Recognition of Mycoplasma IF-1 by an antibody Fv

The target was translation initiation factor IF-1 from Mycoplasma, a small protein that helps bacteria begin protein synthesis. The site spanned strands and adjoining loops, mixing nonpolar side chains with polar and charged ones.

Target sequence: MSKDSSKFSLEGKVVKMVTAENVKVELSNKKVMDCHLAKKLKKYSSYILEGDPVIVEIDPYDLSKGKIIERIKVR

Starting Fv: VH: EVQLVESGGGLVKPGGSLRLSCAASGFMFIIYDMHWVRQTPEKRLEWVATIEFIKNDKYFPDSVKGRFTISRDNAKNSLYLQMNSLRAEDTAVYYCARQNTGVTKYGIAGMDVWGQGTTVTVSS VL: DIVMTQTPLSLSVTPGQPASISCKSSQRLLDSLGYTRLNWYLQKPGQSPQLLIYYASNRFSGVPDRFSGSGSGTDFTLKISRVEAEDVGVYYCMQDDDYPYTFGGGTKVEIK

Predicted starting complex, target first:
């Protein structure tokens, strides 16, 4: 399969939104990951706020930053 | 098959040092938080160390903080516990354990894989 | 530190009868994502612990449906609807909500 088949995703909560390239996301168990917004989300960066639930895509070959691929809609 | 195998336990005098190893196989080690959990002779389970896969952040309870260090070598699929200034109360069976990632959709569940354990005895 | 208190300390059960184990935490268990991070483990004689339940009530893969977890906040229960010989061992609750992670004192389940 493609290289992207090794990526996986985790649920998180935005704890600091500085820029589209500098977002701090708390994953389960209080761990904080440095993240950036996926390209398709960058035009909505003003709508992604602290406390928002998100899905973070993680590349096992580059653990230095996660990629926010989705904002989970509040029920 | 997913497997963890501990080694390096033994008999050591108080104040001594010991290094435990945990060999991982059958899974992508680099994406998992890893733990050391010990079981005392009274059969109590005590968490003693965690190393997170994000930034290799490390955590310890006060009982071992400053005396134990945890590390991982992702190229060798190996986890280590360096134990210094050992005390009689450190006598236990030491398990390495993997934090579940991805069995739940987007979630991190409990410790889903444990090794067989290695015995550490601290006595004069 | 979150103290985890289990009762009873031991339980002797006739095969086919139900069993119930209580676990109480000294603080509410709820992570920032809204999940109750309470786990149950079984340690069978001569074996390492194995995960039974996560998030207070979710059965881990391969765990028989006679095991069920319930509870929220500070009060949690593990039930075995019909105890079988293979269920003998020591059961531990554990929180991974906040460091330091802590285990309950254990409940020994035996067949009488």
């Amino acid at each position: 399969m493609s290289k992207d088949s090794s990526k996986f995703s985790l649920e998180g909560k935005v704890v600091k939104m500085v820029t589209a390239e500098n977002v701090k996301v708390e994953l389960s168990n209080k761990k904080v990951m440095d993240c950036h917004l996926a390209k398709k989300l960058k035009k909505y960066s003003s709508y992604i706020l602290e406390g928002d639930p998100v899905i973070v895509e993680i590349d096992p070959y580059d653990l230095s930053k996660g990629k926010i691929i989705e904002r989970i809609k509040v029920r | 098959e997913v497997q963890l195998v501990e080694s390096g336990g033994g008999l050591v005098k108080p104040g001594g040092s010991l290094r435990l190893s945990c060999a991982a196989s059958g899974f992508m080690f680099i994406i998992y938080d890893m733990h050391w959990v010990r079981q005392t002779p009274e059969k109590r389970l005590e968490w003693v160390a965690t190393i997170e896969f994000i930034k290799n952040d490390k955590y310890f309870p006060d009982s071992v903080k400053g005396r134990f260090t945890i590390s991982r070598d992702n190229a060798k699929n190996s986890l280590y516990l360096q134990m210094n200034s050992l005390r009689a109360e450190d006598t236990a069976v030491y398990y390495c354990a993997r934090q579940n990632t991805g069995v739940t959709k987007y979630g991190i569940a409990g410790m889903d894989v444990w090794g067989q354990g290695t015995t550490v005895t601290v006595s004069s | 530190d979150i103290v985890m208190t289990q009762t009873p300390l031991s339980l002797s059960v006739t095969p086919g009868q139900p069993a119930s184990i209580s676990c109480k935490s000294s603080q509410r268990l709820l992570d920032s994502l809204g999940y109750t991070r309470l786990n149950w483990y079984l340690q069978k004689p001569g074996q390492s612990p194995q995960l039974l339940i996560y998030y207070a009530s979710n059965r881990f893969s391969g765990v028989p449906d006679r095991f069920s977890g319930s509870g929220s906040g500070t009060d949690f229960t593990l039930k075995i609807s019909r105890v079988e010989a293979e269920d003998v061992g020591v059961y531990y609750c554990m929180q991974d909500d906040d460091y330091p992670y802590t285990f309950g004192g254990g409940t020994k389940v035996e067949i009488k």

Residues are numbered sequentially along each chain; binder residues carry VH or VL, and unprefixed residues belong to the target. All structures and binding changes were computed, not measured.

At the outset, VH lay against Phe8, Leu10 and Pro60 and formed salt bridges to Lys31 and Asp34, while VL met Glu11 to Lys13, Glu26, Asn29 and Lys30. Each design was made from the current lead, initially this Fv, and compared with it. Mutations were kept only where stated.

1. The binder was modified through VH I108T, and its predicted affinity held about steady. The isoleucine had rested against Leu10 and Ser28, whereas the smaller, polar threonine found no lasting partner. Those contacts apparently contributed little.

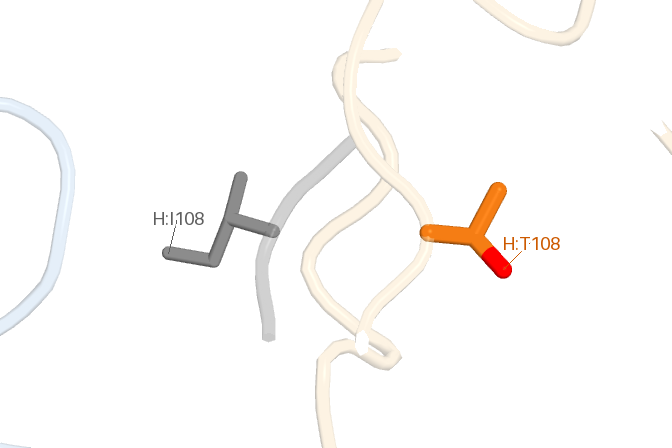
VH I108T is shown with the old binder overlaid on the new pose, the old side chain gray and the new orange; target residues, elsewhere blue, are too distant to appear. Each close-up shows one of several predicted models, with close polar atoms joined by dashes; the description keeps to bonds found in a majority of the models.

2. VL D96N/Y99I, applied to the current lead, yielded a far looser predicted binder. Both original residues had only grazed Asn29, and the variant could not be placed reliably on the target. Such faint contacts did not explain the loss.

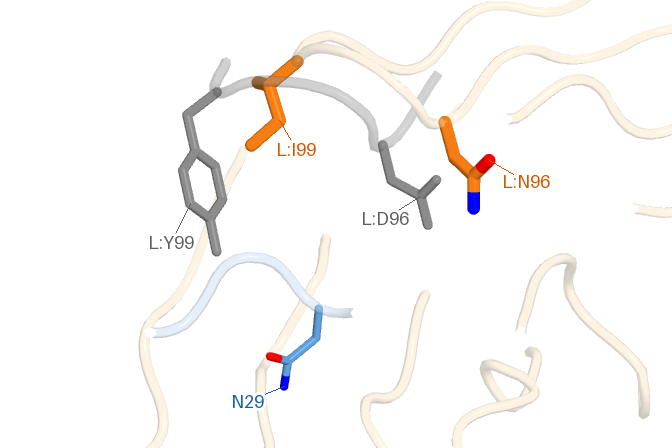
VL D96N/Y99I is shown with target Asn29.

3. Binding after VH F53L/VL Y99W was predicted to be weaker. VH Phe53 had nestled among Phe8, Ile58 and Leu63, while VL Tyr99 was peripheral. Leucine may have filled that nonpolar patch less well, but the pose was uncertain and either mutation could have been responsible.

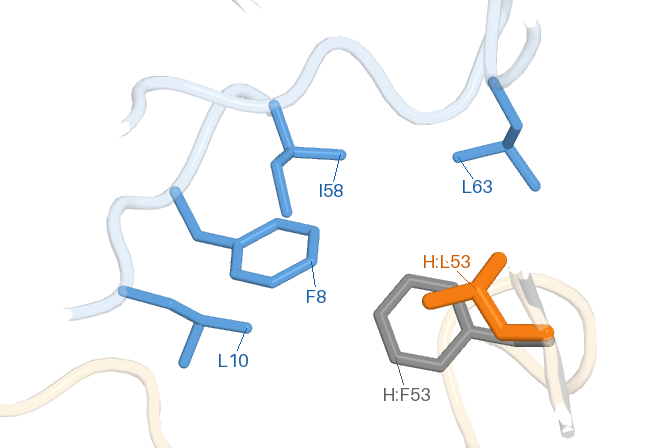
VH F53L is overlaid on the earlier pose with target Phe8, Leu10, Ile58 and Leu63.

4. The bottom line on VL Y35K/D96S was much poorer predicted binding. VL Tyr35 had lain against Glu11 and hydrogen-bonded to it; VL Asp96 had only brushed Asn29. No dependable pose emerged. Lysine complements glutamate in charge but may have been a poor substitute for the ring, and the aspartate, also replaced in design 2, may have mattered indirectly.

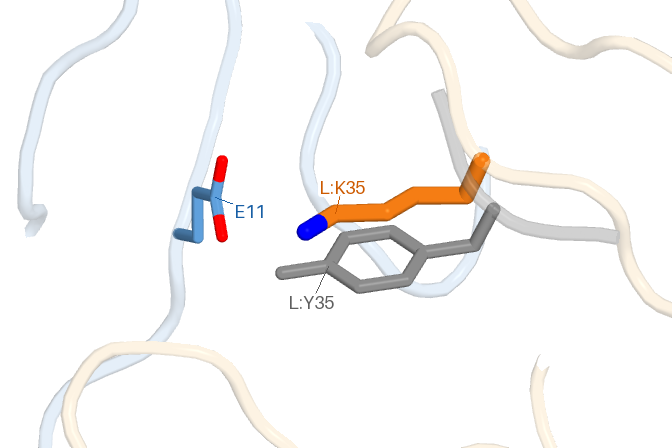
VL Y35K is shown with target Glu11.

5. The complex with the VL L33F/D97L variant was predicted to be far less tight than that of the current lead, and its geometry was unresolved. VL Leu33 had fitted against Glu11, Gly12 and Lys13, whereas VL Asp97 scarcely reached Asn29. A rigid phenyl ring may have crowded the strand.

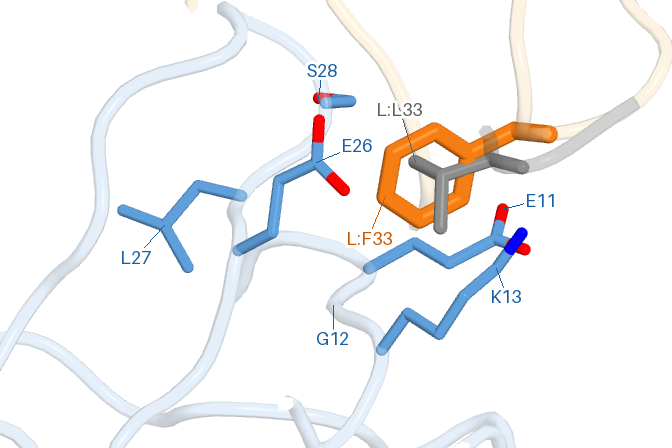
VL L33F is shown with target Glu11 to Lys13 and Glu26 to Ser28.

6. The change was VH I30L/K55P, and the modelled hold on the target became much looser. VH Ile30 had touched Pro60, and VH Lys55 had paired with Asp34. Proline removes that charge and restricts the backbone, a plausible cause, although the mutations were not separated and no trustworthy pose was found.

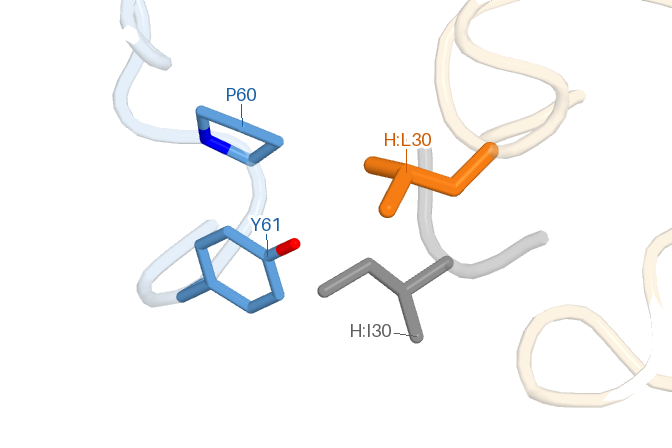
VH I30L is shown with target Pro60 and Tyr61.

7. The binder was modified through VH E52D, and its predicted affinity rose. Glutamate had merely leaned on Lys31; aspartate, one methylene shorter, also formed a salt bridge with it. VH Asp57 now paired with Lys31 too, VH Asp33 traded that lysine for a hydrogen bond to Asn29, and VH Ile30 reached Tyr61. The shorter acid probably positioned its charge better. This became the current lead.

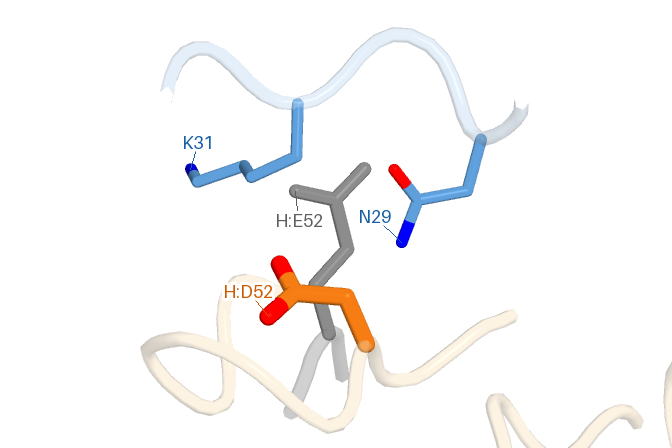
VH E52D is shown with target Asn29 and Lys31.

8. VH I30R/G102M yielded a tighter predicted binder and was carried forward. The arginine kept contact with Tyr61 but gave up Pro60. Where glycine had lacked a steady partner, methionine covered Phe8, which VH Thr101 no longer touched. Burial of that aromatic surface may have helped, though neither mutation was tested alone.

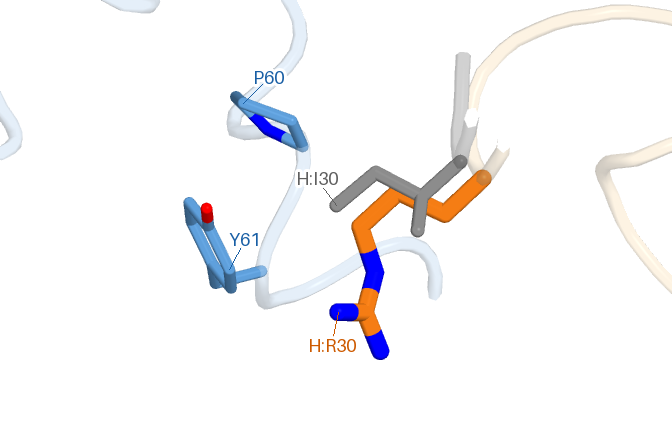
VH I30R is shown with target Pro60 and Tyr61.

9. Binding after VH R30W/F53E was predicted to be far weaker, with no settled pose. VH Arg30 had contacted Tyr61, and VH Phe53 had contacted Phe8 and Leu63. A carboxylate is costly to bury among nonpolar groups, which offered one explanation; the bulky tryptophan offered another.

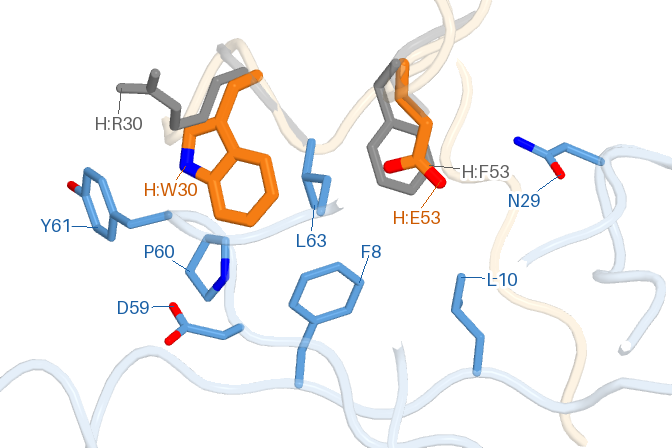
VH R30W/F53E is overlaid on the earlier pose with target residues including Phe8, Tyr61 and Leu63.

10. The net result of VH F53W/D57N was poorer predicted binding. Tryptophan left Phe8, kept Leu63 and spread across Leu10, Leu27, Met33 and Ile58, while asparagine lost the salt bridge to Lys31. Among other shifts, VH Asp33 returned from Asn29 to Lys31 and VH Arg30 left Tyr61. Broader nonpolar contact apparently did not offset these losses.

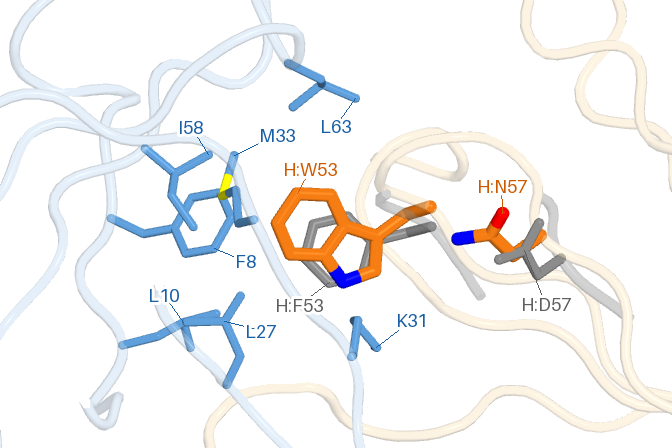
VH F53W/D57N is shown with target residues including Phe8, Leu10, Lys31 and Leu63.

11. The complex with the VH T101W/VL D97L variant was predicted to be tighter, making this the current lead. Threonine had hardly reached Leu10, but the broad indole lay across Leu10, Ser28 and Asn29. VL Leu97 retained a backbone hydrogen bond to Lys30, and VL Asp98 gained a salt bridge to that lysine. VL Ser32 shifted from Glu26 to Lys13, and VL Leu33 from Ser28 to Pro53. Tolerance of VL D97L here pointed to VL L33F as the likelier liability in design 5.

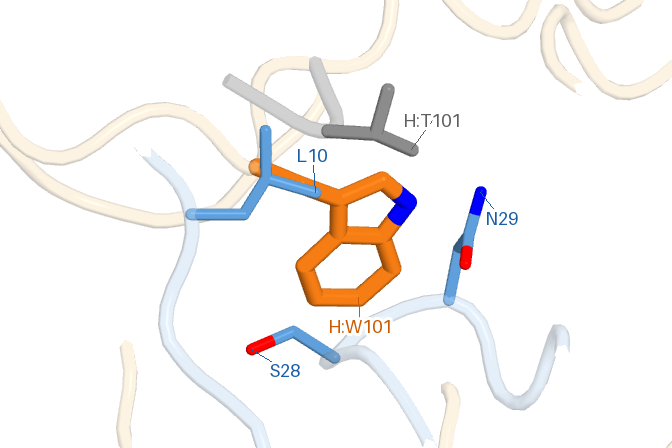
VH T101W is shown with target Leu10, Ser28 and Asn29.

12. The change was VH D33R/VL S32G, and the computed hold became far looser. The aspartate had hydrogen-bonded to Asn29, and the serine had touched Lys13. The variant's placement was uncertain, but a long, positive arginine near Lys31 could have disrupted the acidic surroundings of that lysine.

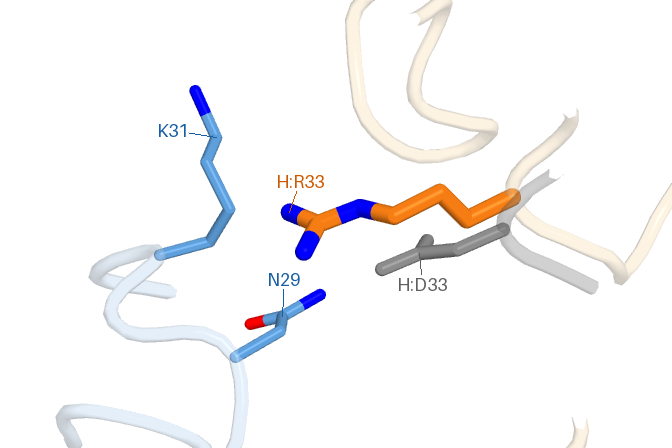
VH D33R is shown with target Asn29 and Lys31.

13. The binder was modified through VH D52Q, and its predicted affinity fell sharply. Glutamine exchanged the Lys31 salt bridge for a hydrogen bond to the Asn29 backbone. Lys31 also lost its hydrogen bond with VH Tyr59 and lay near the like charge of VH Lys55. Together with design 7, this suggested that both negative charge and short reach mattered.

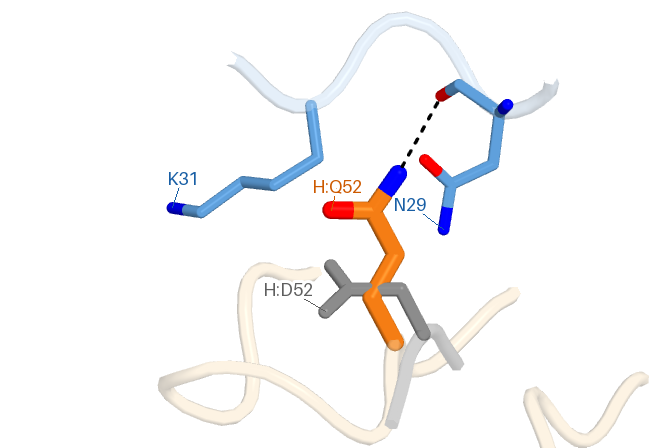
VH D52Q is shown with target Asn29 and Lys31.

14. VH W101N, applied to the current lead, yielded a looser predicted binder. Asparagine only skimmed Leu10, Ser28 and Asn29, which tryptophan had covered. This single mutation supported the inference that the large ring had contributed to the gain in design 11.

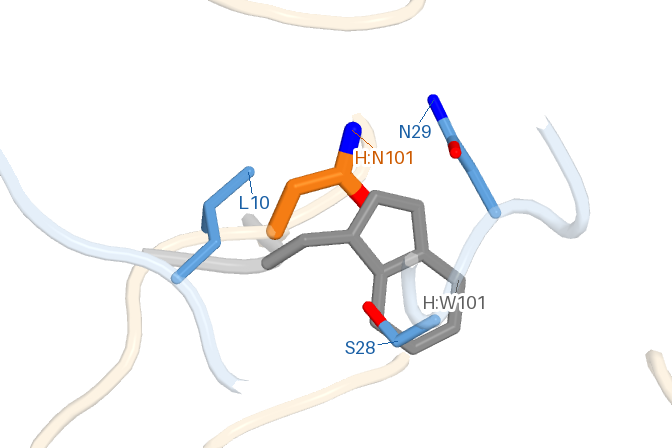
VH W101N is shown with target Leu10, Ser28 and Asn29.

15. Binding after VH D57W/VL D98Y was predicted to be much weaker. Tryptophan rested on Lys31 and tyrosine grazed Lys30, where the aspartates had formed salt bridges. VH Asp52 also lost its bridge, and nearby contacts with Leu10 and Met33 disappeared. Aromatic bulk seemed a poor replacement for charge pairing, though each mutation's share was unknown.

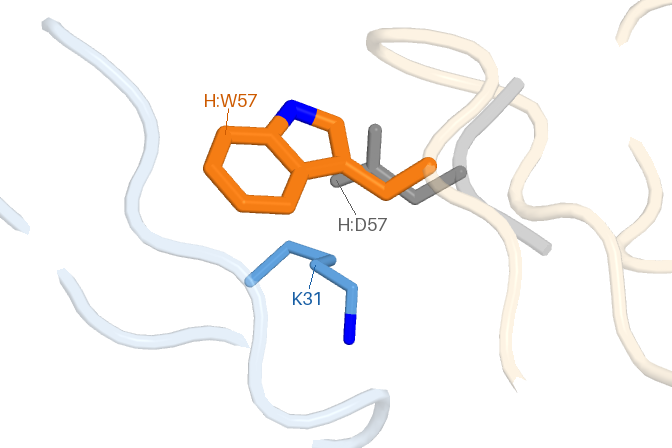
VH D57W is shown with target Lys31.

16. The bottom line on VL S32W was poorer predicted binding. Tryptophan preserved the serine's contact with Lys13 and also lay against Glu26, hydrogen-bonding to it. These added contacts left the decline unexplained.

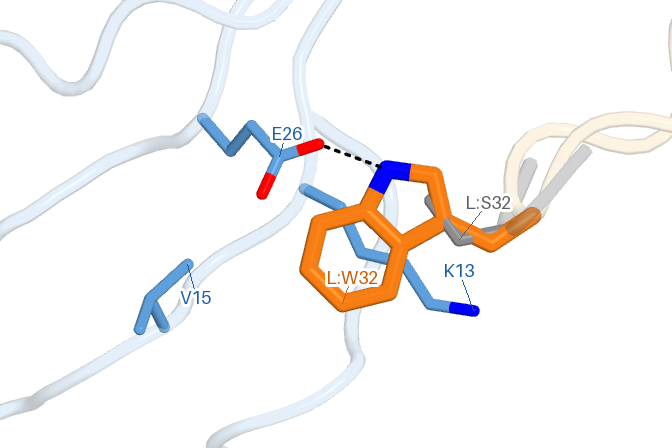
VL S32W is shown with target Lys13, Val15 and Glu26.

17. The complex with the VL L33N variant was predicted to be less tight than that of the current lead. Leucine had fitted against Gly12, Lys13 and Pro53, with which asparagine made only glancing contact. Since the two have similar shapes, nonpolar character probably mattered here.

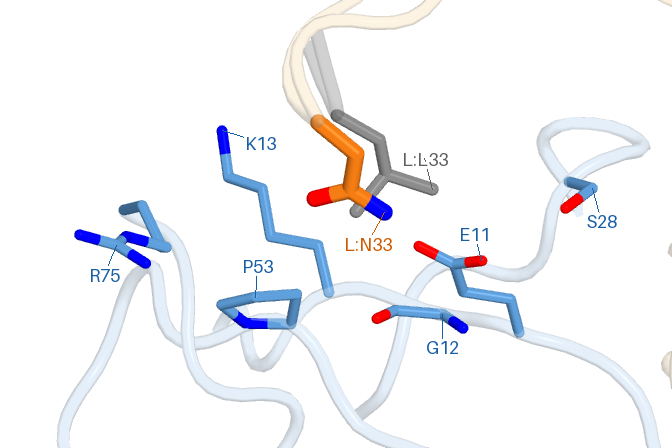
VL L33N is shown with target residues including Gly12, Lys13 and Pro53.

18. The change was VH I31N/F53I, and the modelled hold became far looser, leaving no reliable pose. VH Ile31 had contacted Phe8 and Pro60, and VH Phe53 had contacted Phe8, Leu10 and Leu63. Adding polarity and removing a ring together probably eroded the nonpolar cover around Phe8.

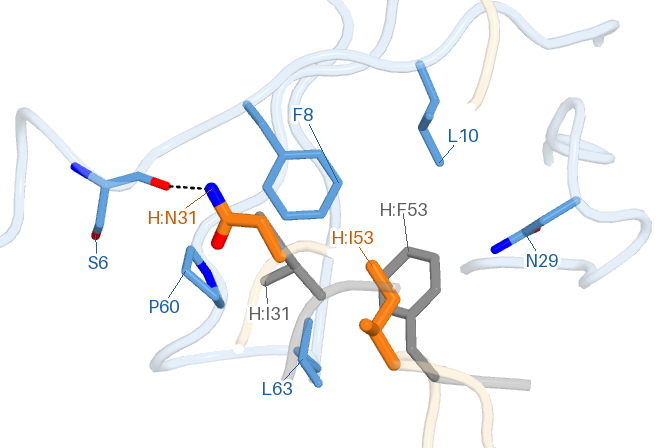
VH I31N/F53I is shown with target residues including Phe8, Leu10, Pro60 and Leu63.

The best binder overall was design 11, carrying VH I30R/E52D/T101W/G102M and VL D97L. It was predicted to bind far more tightly than the starting Fv, and its interface was modelled with confidence.

Final Fv: VH: EVQLVESGGGLVKPGGSLRLSCAASGFMFRIYDMHWVRQTPEKRLEWVATIDFIKNDKYFPDSVKGRFTISRDNAKNSLYLQMNSLRAEDTAVYYCARQNWMVTKYGIAGMDVWGQGTTVTVSS VL: DIVMTQTPLSLSVTPGQPASISCKSSQRLLDSLGYTRLNWYLQKPGQSPQLLIYYASNRFSGVPDRFSGSGSGTDFTLKISRVEAEDVGVYYCMQDLDYPYTFGGGTKVEIK

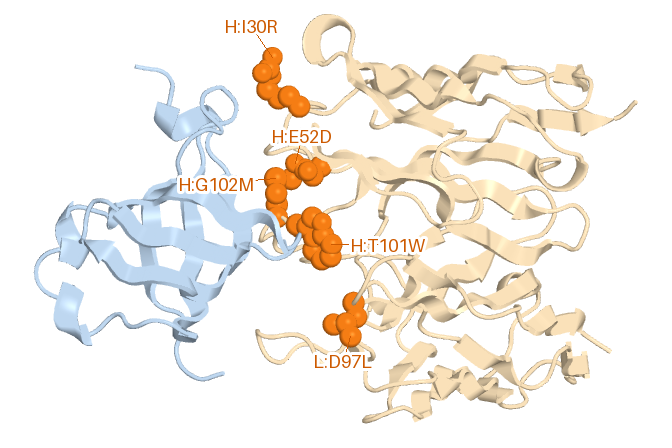
The whole final complex is shown with the target pale blue, the binder pale orange and side chains that differ from the start as orange spheres.

Against this target, the predictions favored acids facing the adjacent lysines. Lys31 was served by a short carboxylate at VH position 52, supported by VH Asp57 and VH Tyr59, while VL Asp98 paired with Lys30. Hydrogen bonds from VH Asp33 to Asn29 and from VL Tyr35 to Glu11 accompanied these salt bridges.

They also favored fitted nonpolar cover: a broad ring at VH position 101 over Leu10, Ser28 and Asn29, leucine at VL position 33 against Gly12, and VH Ile31, VH Phe53 and VH Met102 around Phe8. The evidence was clearest for VH Asp52, VH Trp101 and VL Leu33, each probed by a single mutation; the other preferences rested on paired mutations or contacts alone.

The predictions argued against neutralizing or reversing the acids around Lys30 and Lys31, making the main nonpolar contacts polar, and placing large aromatics at VL position 32 or, probably, 33. Every design that replaced VH Phe53 or VL Asp96 also fared worse, though always alongside another mutation. Well-placed charge and fit appeared to matter more than added contact alone.